Client: The target is a 4'-phosphopantetheinyl transferase superfamily protein from Psychroflexus: MLGNDIVDLTEAKKQSNIFRPRYFDKTLTASEQYIVQQSVNPELCFWKIWTCKEAVYKSAQREFGFKSFYNPLQFNIECLKEFQAKVCYNYNIYNVDIEINNNFIYSFTSNDFKTDYCILSSQFSVLQQISTKFNQPISLNKNENGLPYLKLLSHDKICSITHHGAYFAIQYLC

The starting nanobody, numbered sequentially, is: DVQLQASGGGSVQAGGSLRLSCVASQNIDPFFFLGWYRQVPGSQRERVALIFGGMIDIAGSVEGRFTISRDNAKNSIYLQMNNLKPEDSAVYYCRAIDVFYYWGQGTQVTVSS

Predicted starting complex, target first:
Amino acid sequence: MLGNDIVDLTEAKKQSNIFRPRYFDKTLTASEQYIVQQSVNPELCFWKIWTCKEAVYKSAQREFGFKSFYNPLQFNIECLKEFQAKVCYNYNIYNVDIEINNNFIYSFTSNDFKTDYCILSSQFSVLQQISTKFNQPISLNKNENGLPYLKLLSHDKICSITHHGAYFAIQYLC
Amino acid sequence: DVQLQASGGGSVQAGGSLRLSCVASQNIDPFFFLGWYRQVPGSQRERVALIFGGMIDIAGSVEGRFTISRDNAKNSIYLQMNNLKPEDSAVYYCRAIDVFYYWGQGTQVTVSS
């Protein structure tokens, strides 16, 4: 399915809570804690893992229709590369692409079906850009389970939304 | 709303085959995601097979043994299960996903060793 997550790296530095005692135990599996501890930049590595797992959670939430509280320990990084990851959940492997720069980390599920995304400063700006792409009015709605979709005049499209700090992003089905 | 009726479950010996069918109760707009899922009591439902955008995804545990297909004229999806193993014993559910989403009623598959 679709799933994405963004972290504003400037805003994340203000939080600094990732180095508190027990925070890793609540958010990272043992193998993930080892990966973070061995990395050149543990904070950046943590946020890469975090965004990958959050993206897969949103994809799985739409696929399985569950409303349970997100438990990061149910998701495990099987492979972490600079711009790609593999995440395991419920015996399924999910591929994740990672866009990373000095400003943000944006992770989103890689699919064999075509998707696109837009990252700007606000929901309004992102929806305007997507509206221009589809040459029609677009609104952001939620279904009966609180899952987002884009309402179009033609055919409504599933999407995943994420916002942190100065960034708003939508991944949507083409 | 759309109702999904799954059938074709039953008991079979290990190495045997079953074919599951899921029929929609009314006209279906093209669902982008159609699939089969299974659940053992006390566990979460797991993906078995999924059709999406003209592509097919098969779970690694059943790859080479299970095949998913659809027949738009009959509003149906199918799961062909070959070389069945005791660990394939579960309640099987069909599912349709787009902006709105539906579960079928489950059908029991039991594989004895």

Consultant: All structures and binding effects here are predictions from assessing modelled interfaces, not measurements.

Client: The first variant changes the binder with F32W and V99M. In CDR1, F32 rests against target F113 and L173. In CDR3, V99 lies against target Y149, D156 and K157, and its backbone hydrogen-bonds to N143. What happens?

Consultant: It ranks far lower than the start, which remains our working design. No reliable binding pose emerges. Both side chains grow, so crowding is plausible, but either could be responsible.

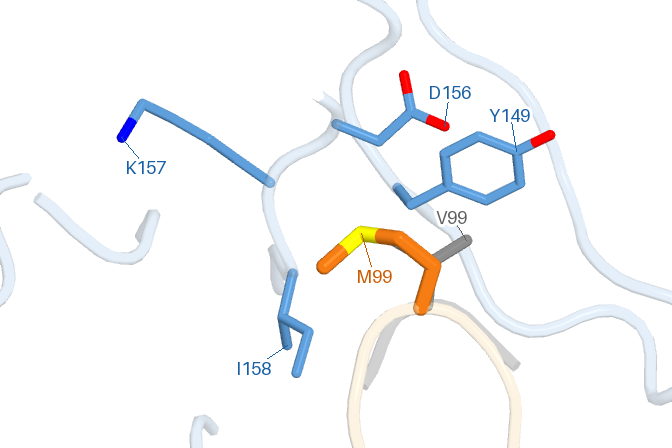
V99M beside target Y149, D156, K157 and I158, with the old side chain gray, the new one orange and target residues blue. Only one of the repeated predictions is pictured each time, with dashes for its possible hydrogen bonds; the description keeps to bonds found in a majority of the models.

Client: What about V99L alone, at that same spot beside target Y149?

Consultant: That also ranks far lower, with no dependable pose. Leucine keeps the hydrophobic character but branches farther from the backbone than valine, suggesting that this site is sensitive to shape.

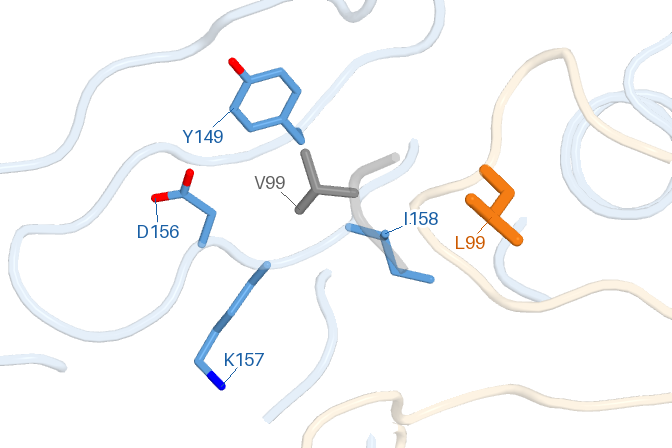
V99L laid onto the earlier pose, near target Y149, D156, K157 and I158.

Client: And V99W, putting an aromatic ring where valine meets target Y149?

Consultant: Again the ranking is far lower, and the binder's placement is uncertain. Tryptophan can stack with tyrosine, but here it is probably too bulky.

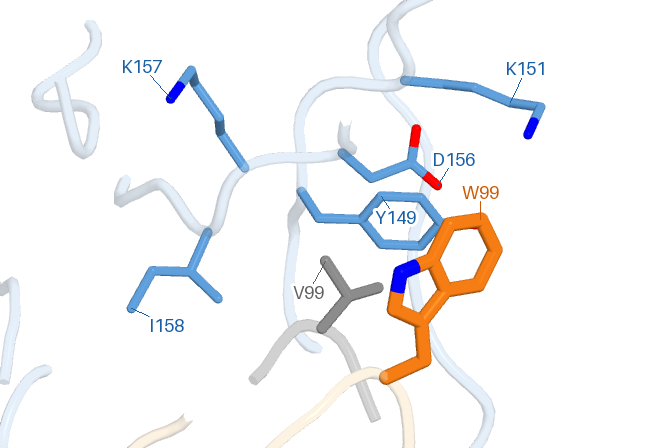
V99W overlaid on the earlier pose, among target Y149, K151, D156, K157 and I158.

Client: Next come F32Y, F33E and I97V. Binder F32 touches target F113 and L173, its neighbor F33 touches M1, F113 and I158, and I97 in CDR3 touches M1 and E63.

Consultant: Together they rank far lower and yield no trustworthy pose. Glutamate brings a charge to a mostly hydrophobic patch, which may be costly, though the other changes could contribute.

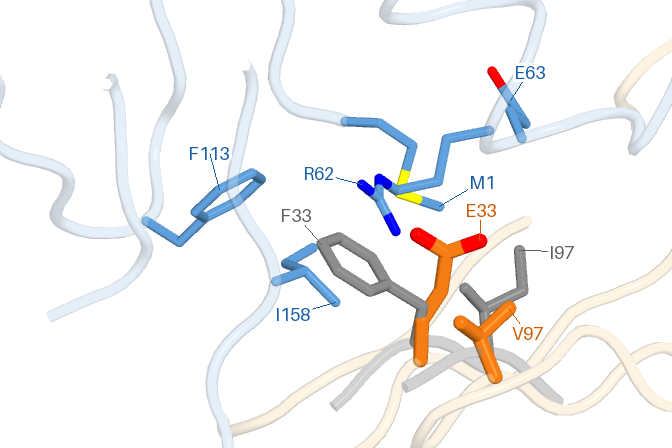
F33E and I97V on the earlier pose, with target M1, R62, E63, F113 and I158.

Client: How do D29S and F52I fare? Binder D29 in CDR1 has no steady contact, while F52 in CDR2 sits against target D112 and F113.

Consultant: This variant ranks higher and becomes the working design. I52 keeps only the F113 contact. Binder F32 gains target M1 and I158, and binder F33 trades F113 for E63, while some contacts elsewhere disappear. A smaller residue at 52 may let CDR1 settle differently, but removing the charge at 29 could also matter.

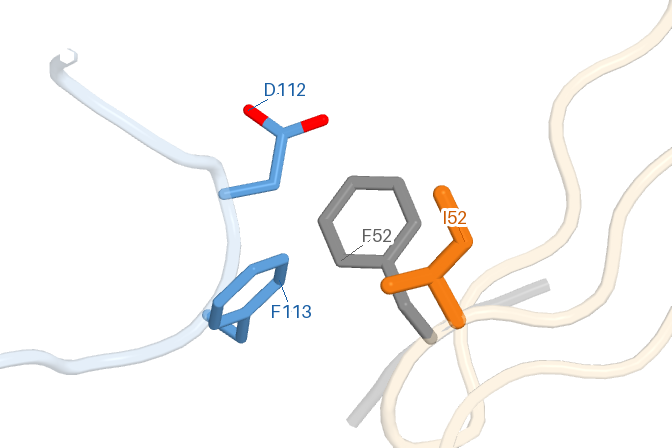
F52I next to target D112 and F113.

Client: Now I97V, V99I and Y101F, all in CDR3. In the working design, I97 meets target M1, V99 occupies the Y149 site, and Y101 leans on target R62 and L147.

Consultant: The combination ranks far lower. Each change is conservative, yet no convincing pose remains, so contacts cannot explain the drop.

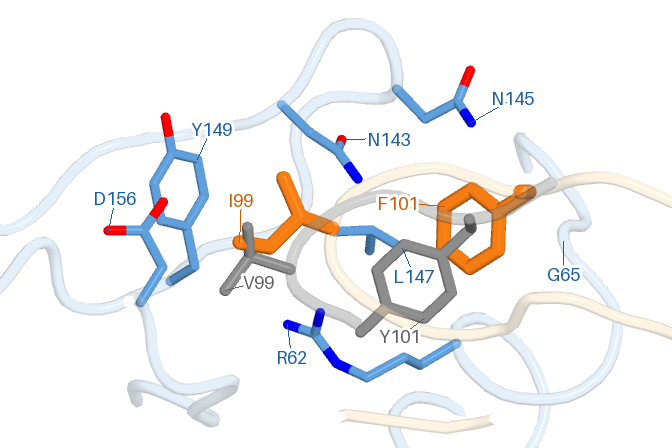
Y101F and V99I with target R62, G65, N143, N145, L147, Y149 and D156.

Client: What of I52W with Y101I? Binder I52 touches target F113, and Y101 still touches R62 and L147.

Consultant: They rank far lower, without a settled pose. Tryptophan may crowd the F113 surface, but its effect cannot be separated from that of isoleucine at 101.

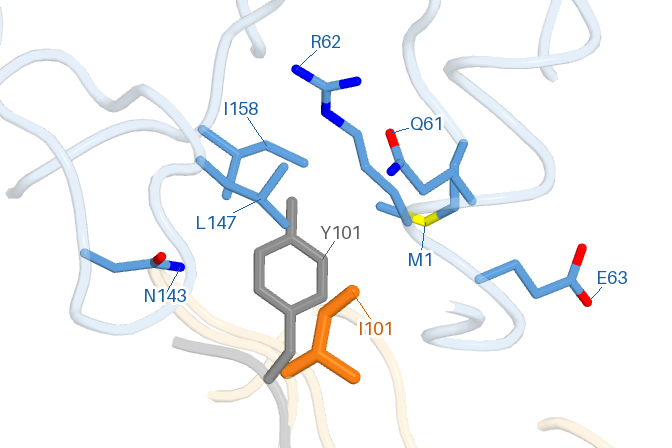
Y101I placed on the earlier pose, near target M1, R62, E63, N143 and L147.

Client: Suppose CDR3 takes F100N and Y101S, replacing the rings that lie against target N143 and against R62 and L147, respectively.

Consultant: That ranks far higher, and both changes are carried forward. N100 only grazes target N143 and E144, and S101 has no steady partner. However, binder I97 regains target E63, and framework W103 hydrogen-bonds to the backbone of target F64, although binder F33 and R47 lose contacts. Smaller polar residues may let the loop seat better.

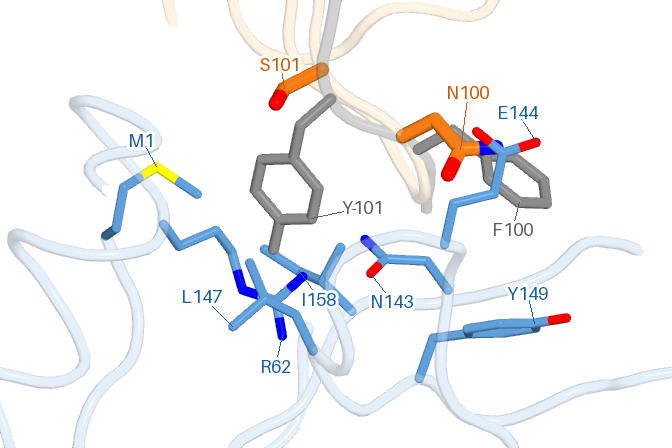
Y101S and F100N near target R62, N143, E144, L147 and Y149.

Client: Then F32L and N100A? Binder F32 now spans target M1, F113, I158 and L173, while N100 just brushes N143 and E144.

Consultant: The pair ranks lower. L32 retains only F113 and L173, A100 has no stable contact, and binder W103 loses its hydrogen bond. Either reduced packing or the loss of a polar group at 100 might account for it.

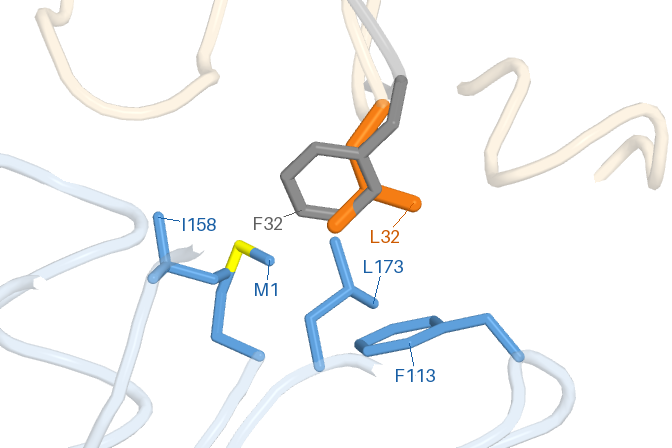
F32L beside target M1, F113, I158 and L173.

Client: How about P30D and V99I? P30 in CDR1 lacks a steady contact. Binder V99 sits against target Y149 and D156, with its backbone bonded to N143.

Consultant: The ranking is about level, so the working design stays. D30 finds no partner. I99 keeps valine's contacts and adds target K157, while binder N100 hydrogen-bonds to the backbone of target E144. Isoleucine seems tolerated here, perhaps because it branches near the backbone as valine does.

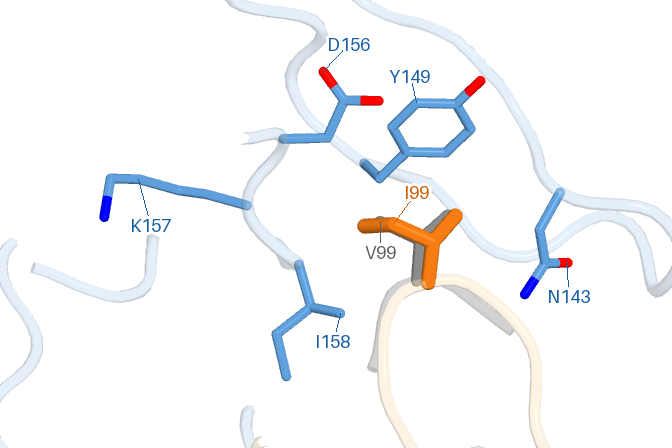
V99I among target N143, Y149, D156, K157 and I158.

Client: What does F33L do alone? Binder F33 currently rests on target M1.

Consultant: It ranks higher and joins the working design. L33 makes only faint contact with M1, framework R47 gains packing against target E63, and binder I97 loses M1. The benefit may come from relieving crowding, since leucine itself touches so little.

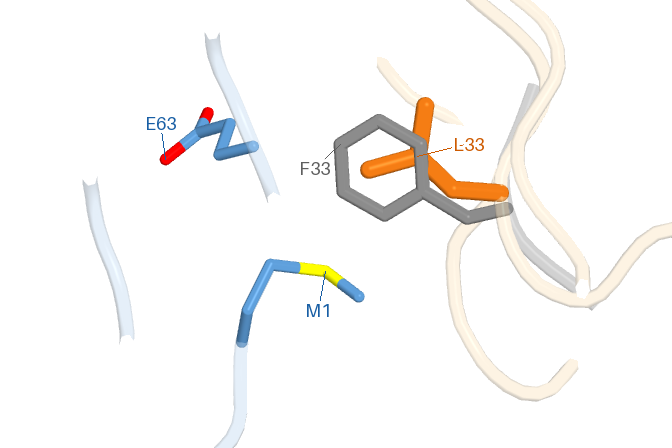
F33L with target M1 and E63.

Client: Take F32Y, L33F and D98R. Binder F32 covers target M1, F113, I158 and L173, L33 skims M1, and D98 in CDR3 hydrogen-bonds to target H155.

Consultant: This one ranks far lower. Y32 holds only L173, F33 presses on M1 and E63, and R98 loses the H155 bond and scarcely reaches I158. Undoing the favorable leucine probably contributes, and tyrosine's hydroxyl may suit the hydrophobic patch poorly.

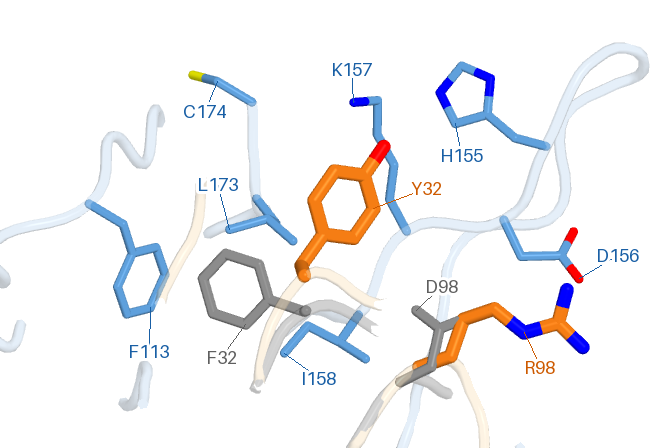
F32Y and D98R near target F113, H155, D156, I158 and L173.

Client: And F32V, L33Y and S101P? Binder F32 and L33 start from those same contacts, and S101 lightly touches target N145.

Consultant: These also rank far lower. V32 keeps just L173, Y33 meets M1 and hydrogen-bonds to target E63, and P101 grazes N143 and N145. Binder M55 loses target D112. A ring at 33 or proline's constraint on CDR3 could outweigh the new bond.

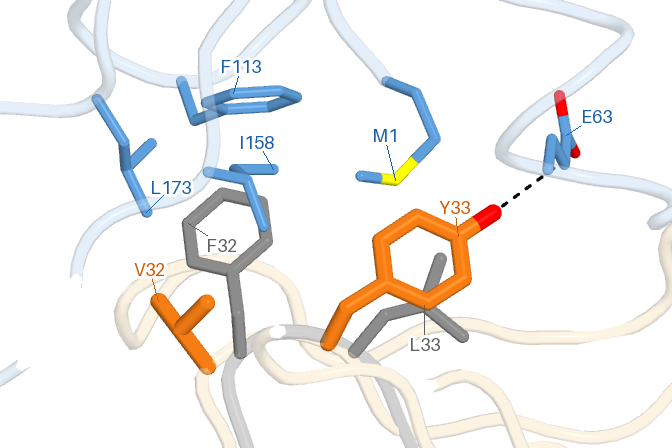
F32V and L33Y beside target M1, E63, F113, I158 and L173.

Client: Another variant combines F32V, D57K and V99I. Binder F32 covers the patch around target F113, D57 in CDR2 has no steady partner, and V99 contacts target N143, Y149 and D156.

Consultant: It ranks higher, and all three changes are kept. K57 forms a salt bridge with target D112 and a hydrogen bond to the backbone of N111. I99 adds target K157 and I158, while V32 touches only F113. Replacing a negative charge with a positive one near D112 is a plausible explanation, especially as the earlier P30D and V99I pair ranks level, but no variant isolates it.

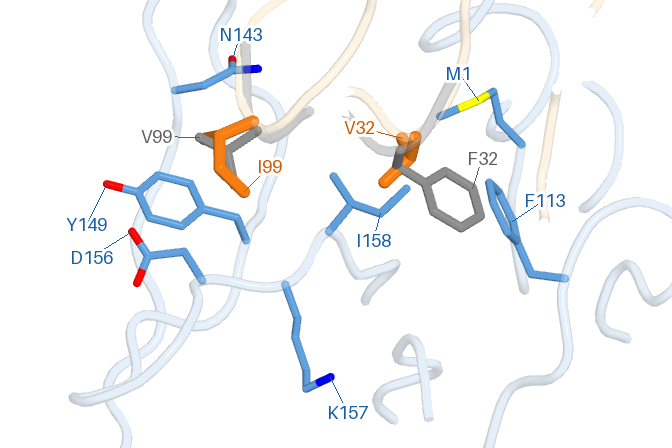
V99I and F32V with target M1, F113, N143, Y149, D156, K157 and I158.

Client: What about D98Y? In this working design, binder D98 only brushes target I158.

Consultant: The ranking is essentially unchanged, and aspartate stays. Y98 hydrogen-bonds to the backbone of target D156, while binder R47 loses its packing against E63. These may offset each other, or the position may simply be permissive.

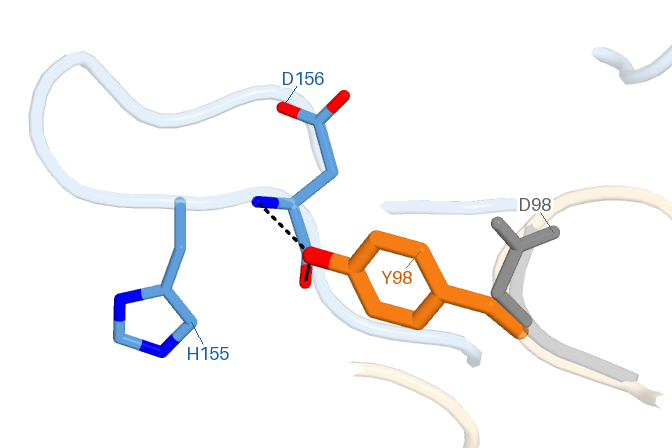
D98Y next to target H155 and D156.

Client: And V32F with I52A? Both binder residues touch target F113, and I52 now also meets D112.

Consultant: That variant ranks lower. F32 regains M1 and L173, but A52 loses D112, binder L33 loses M1, and binder K57 loses its bond to N111. Alanine may be too small to support CDR2, or the restored ring may displace its neighbors.

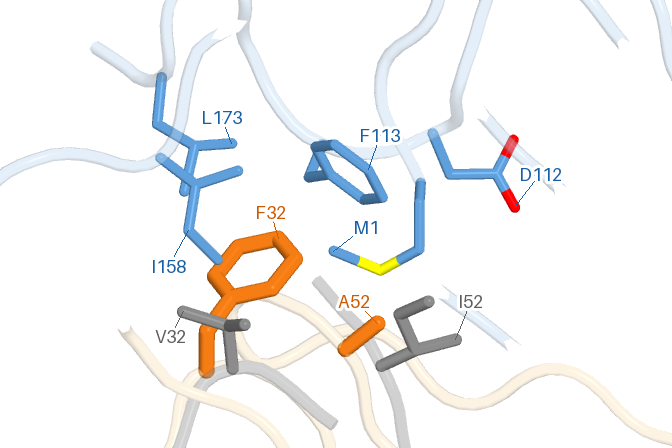
V32F and I52A among target M1, D112, F113, I158 and L173.

Client: How do L33H and D98T compare? Binder L33 lies against target M1, and D98 is in slight contact with I158.

Consultant: They rank lower. H33 touches M1 and E63, T98 stays marginal, and binder R95 and W103 gain hydrogen bonds to the target backbone. Those gains don't explain a decline, though a polar ring at 33 may fit less well than leucine.

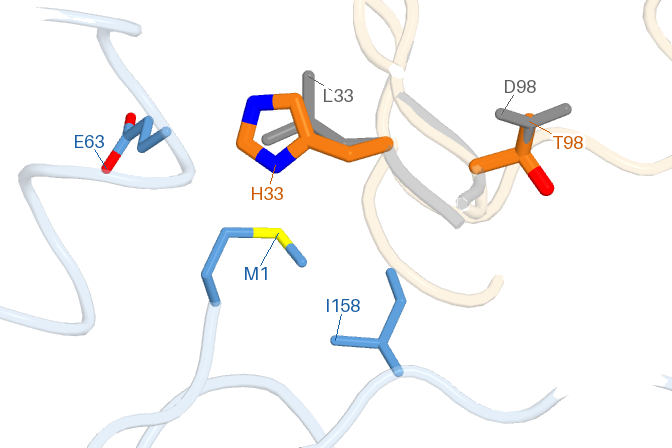
L33H and D98T near target M1, E63 and I158.

Client: What happens with R95K and I99D in CDR3? R95 hydrogen-bonds to the backbone of target E63. I99 nestles against target Y149, D156, K157 and I158, with its backbone bonded to N143.

Consultant: The result ranks far lower. K95 loses the bond and hardly reaches E63. D99 keeps N143 and Y149 but sheds the other packing and puts a negative charge near target D156. Binder N100 also loses target E144. Repulsion and lost packing probably hurt, though R95K may share the blame.

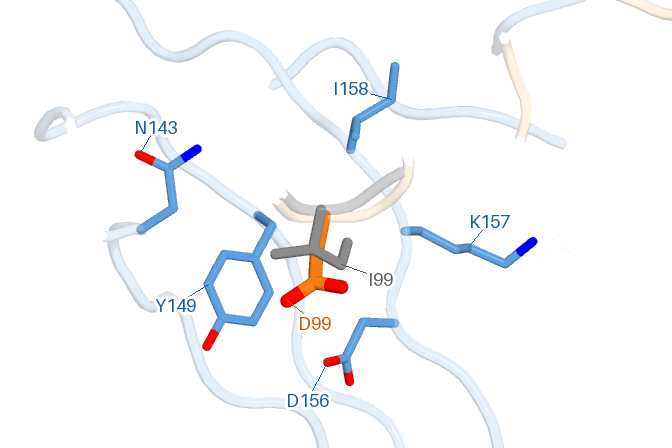
I99D beside target N143, Y149, D156, K157 and I158.

Client: Which design is best overall?

Consultant: The working design carrying D29S, F32V, F33L, F52I, D57K, V99I, F100N and Y101S. It ranks far higher than the start, and its interface is predicted with confidence. Its sequence is: DVQLQASGGGSVQAGGSLRLSCVASQNISPFVLLGWYRQVPGSQRERVALIIGGMIKIAGSVEGRFTISRDNAKNSIYLQMNNLKPEDSAVYYCRAIDINSYWGQGTQVTVSS

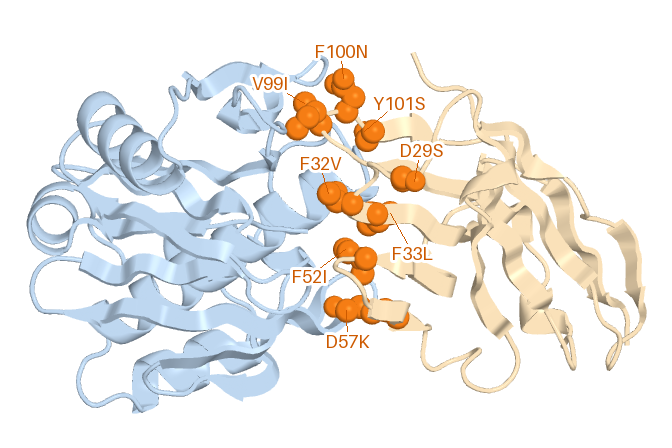
The whole final complex, with the target pale blue, the binder pale orange and side chains that differ from the start as orange spheres.

Client: So what does this target want from a binder?

Consultant: The predictions favor valine or isoleucine at binder 99, against target Y149 and D156, with a backbone bond to N143. Around target M1 and F113 they favor moderate aliphatic side chains: leucine at 33 and, alongside other changes, valine at 32 and isoleucine at 52. Lysine at 57 complements target D112, and small polar residues at 100 and 101 are favored as a pair.

Binder Y37, R47, R95, I97 and W103 hold the target's E63 and F64 region, while binder Q44 and R45 bond to Y89 and N90, though none is tested alone. The predictions argue against leucine or tryptophan at 99 and phenylalanine at 33. Less certainly, because those changes come in combinations, they disfavor other rings at 33, acidic residues at 33 or 99, and shortening I97.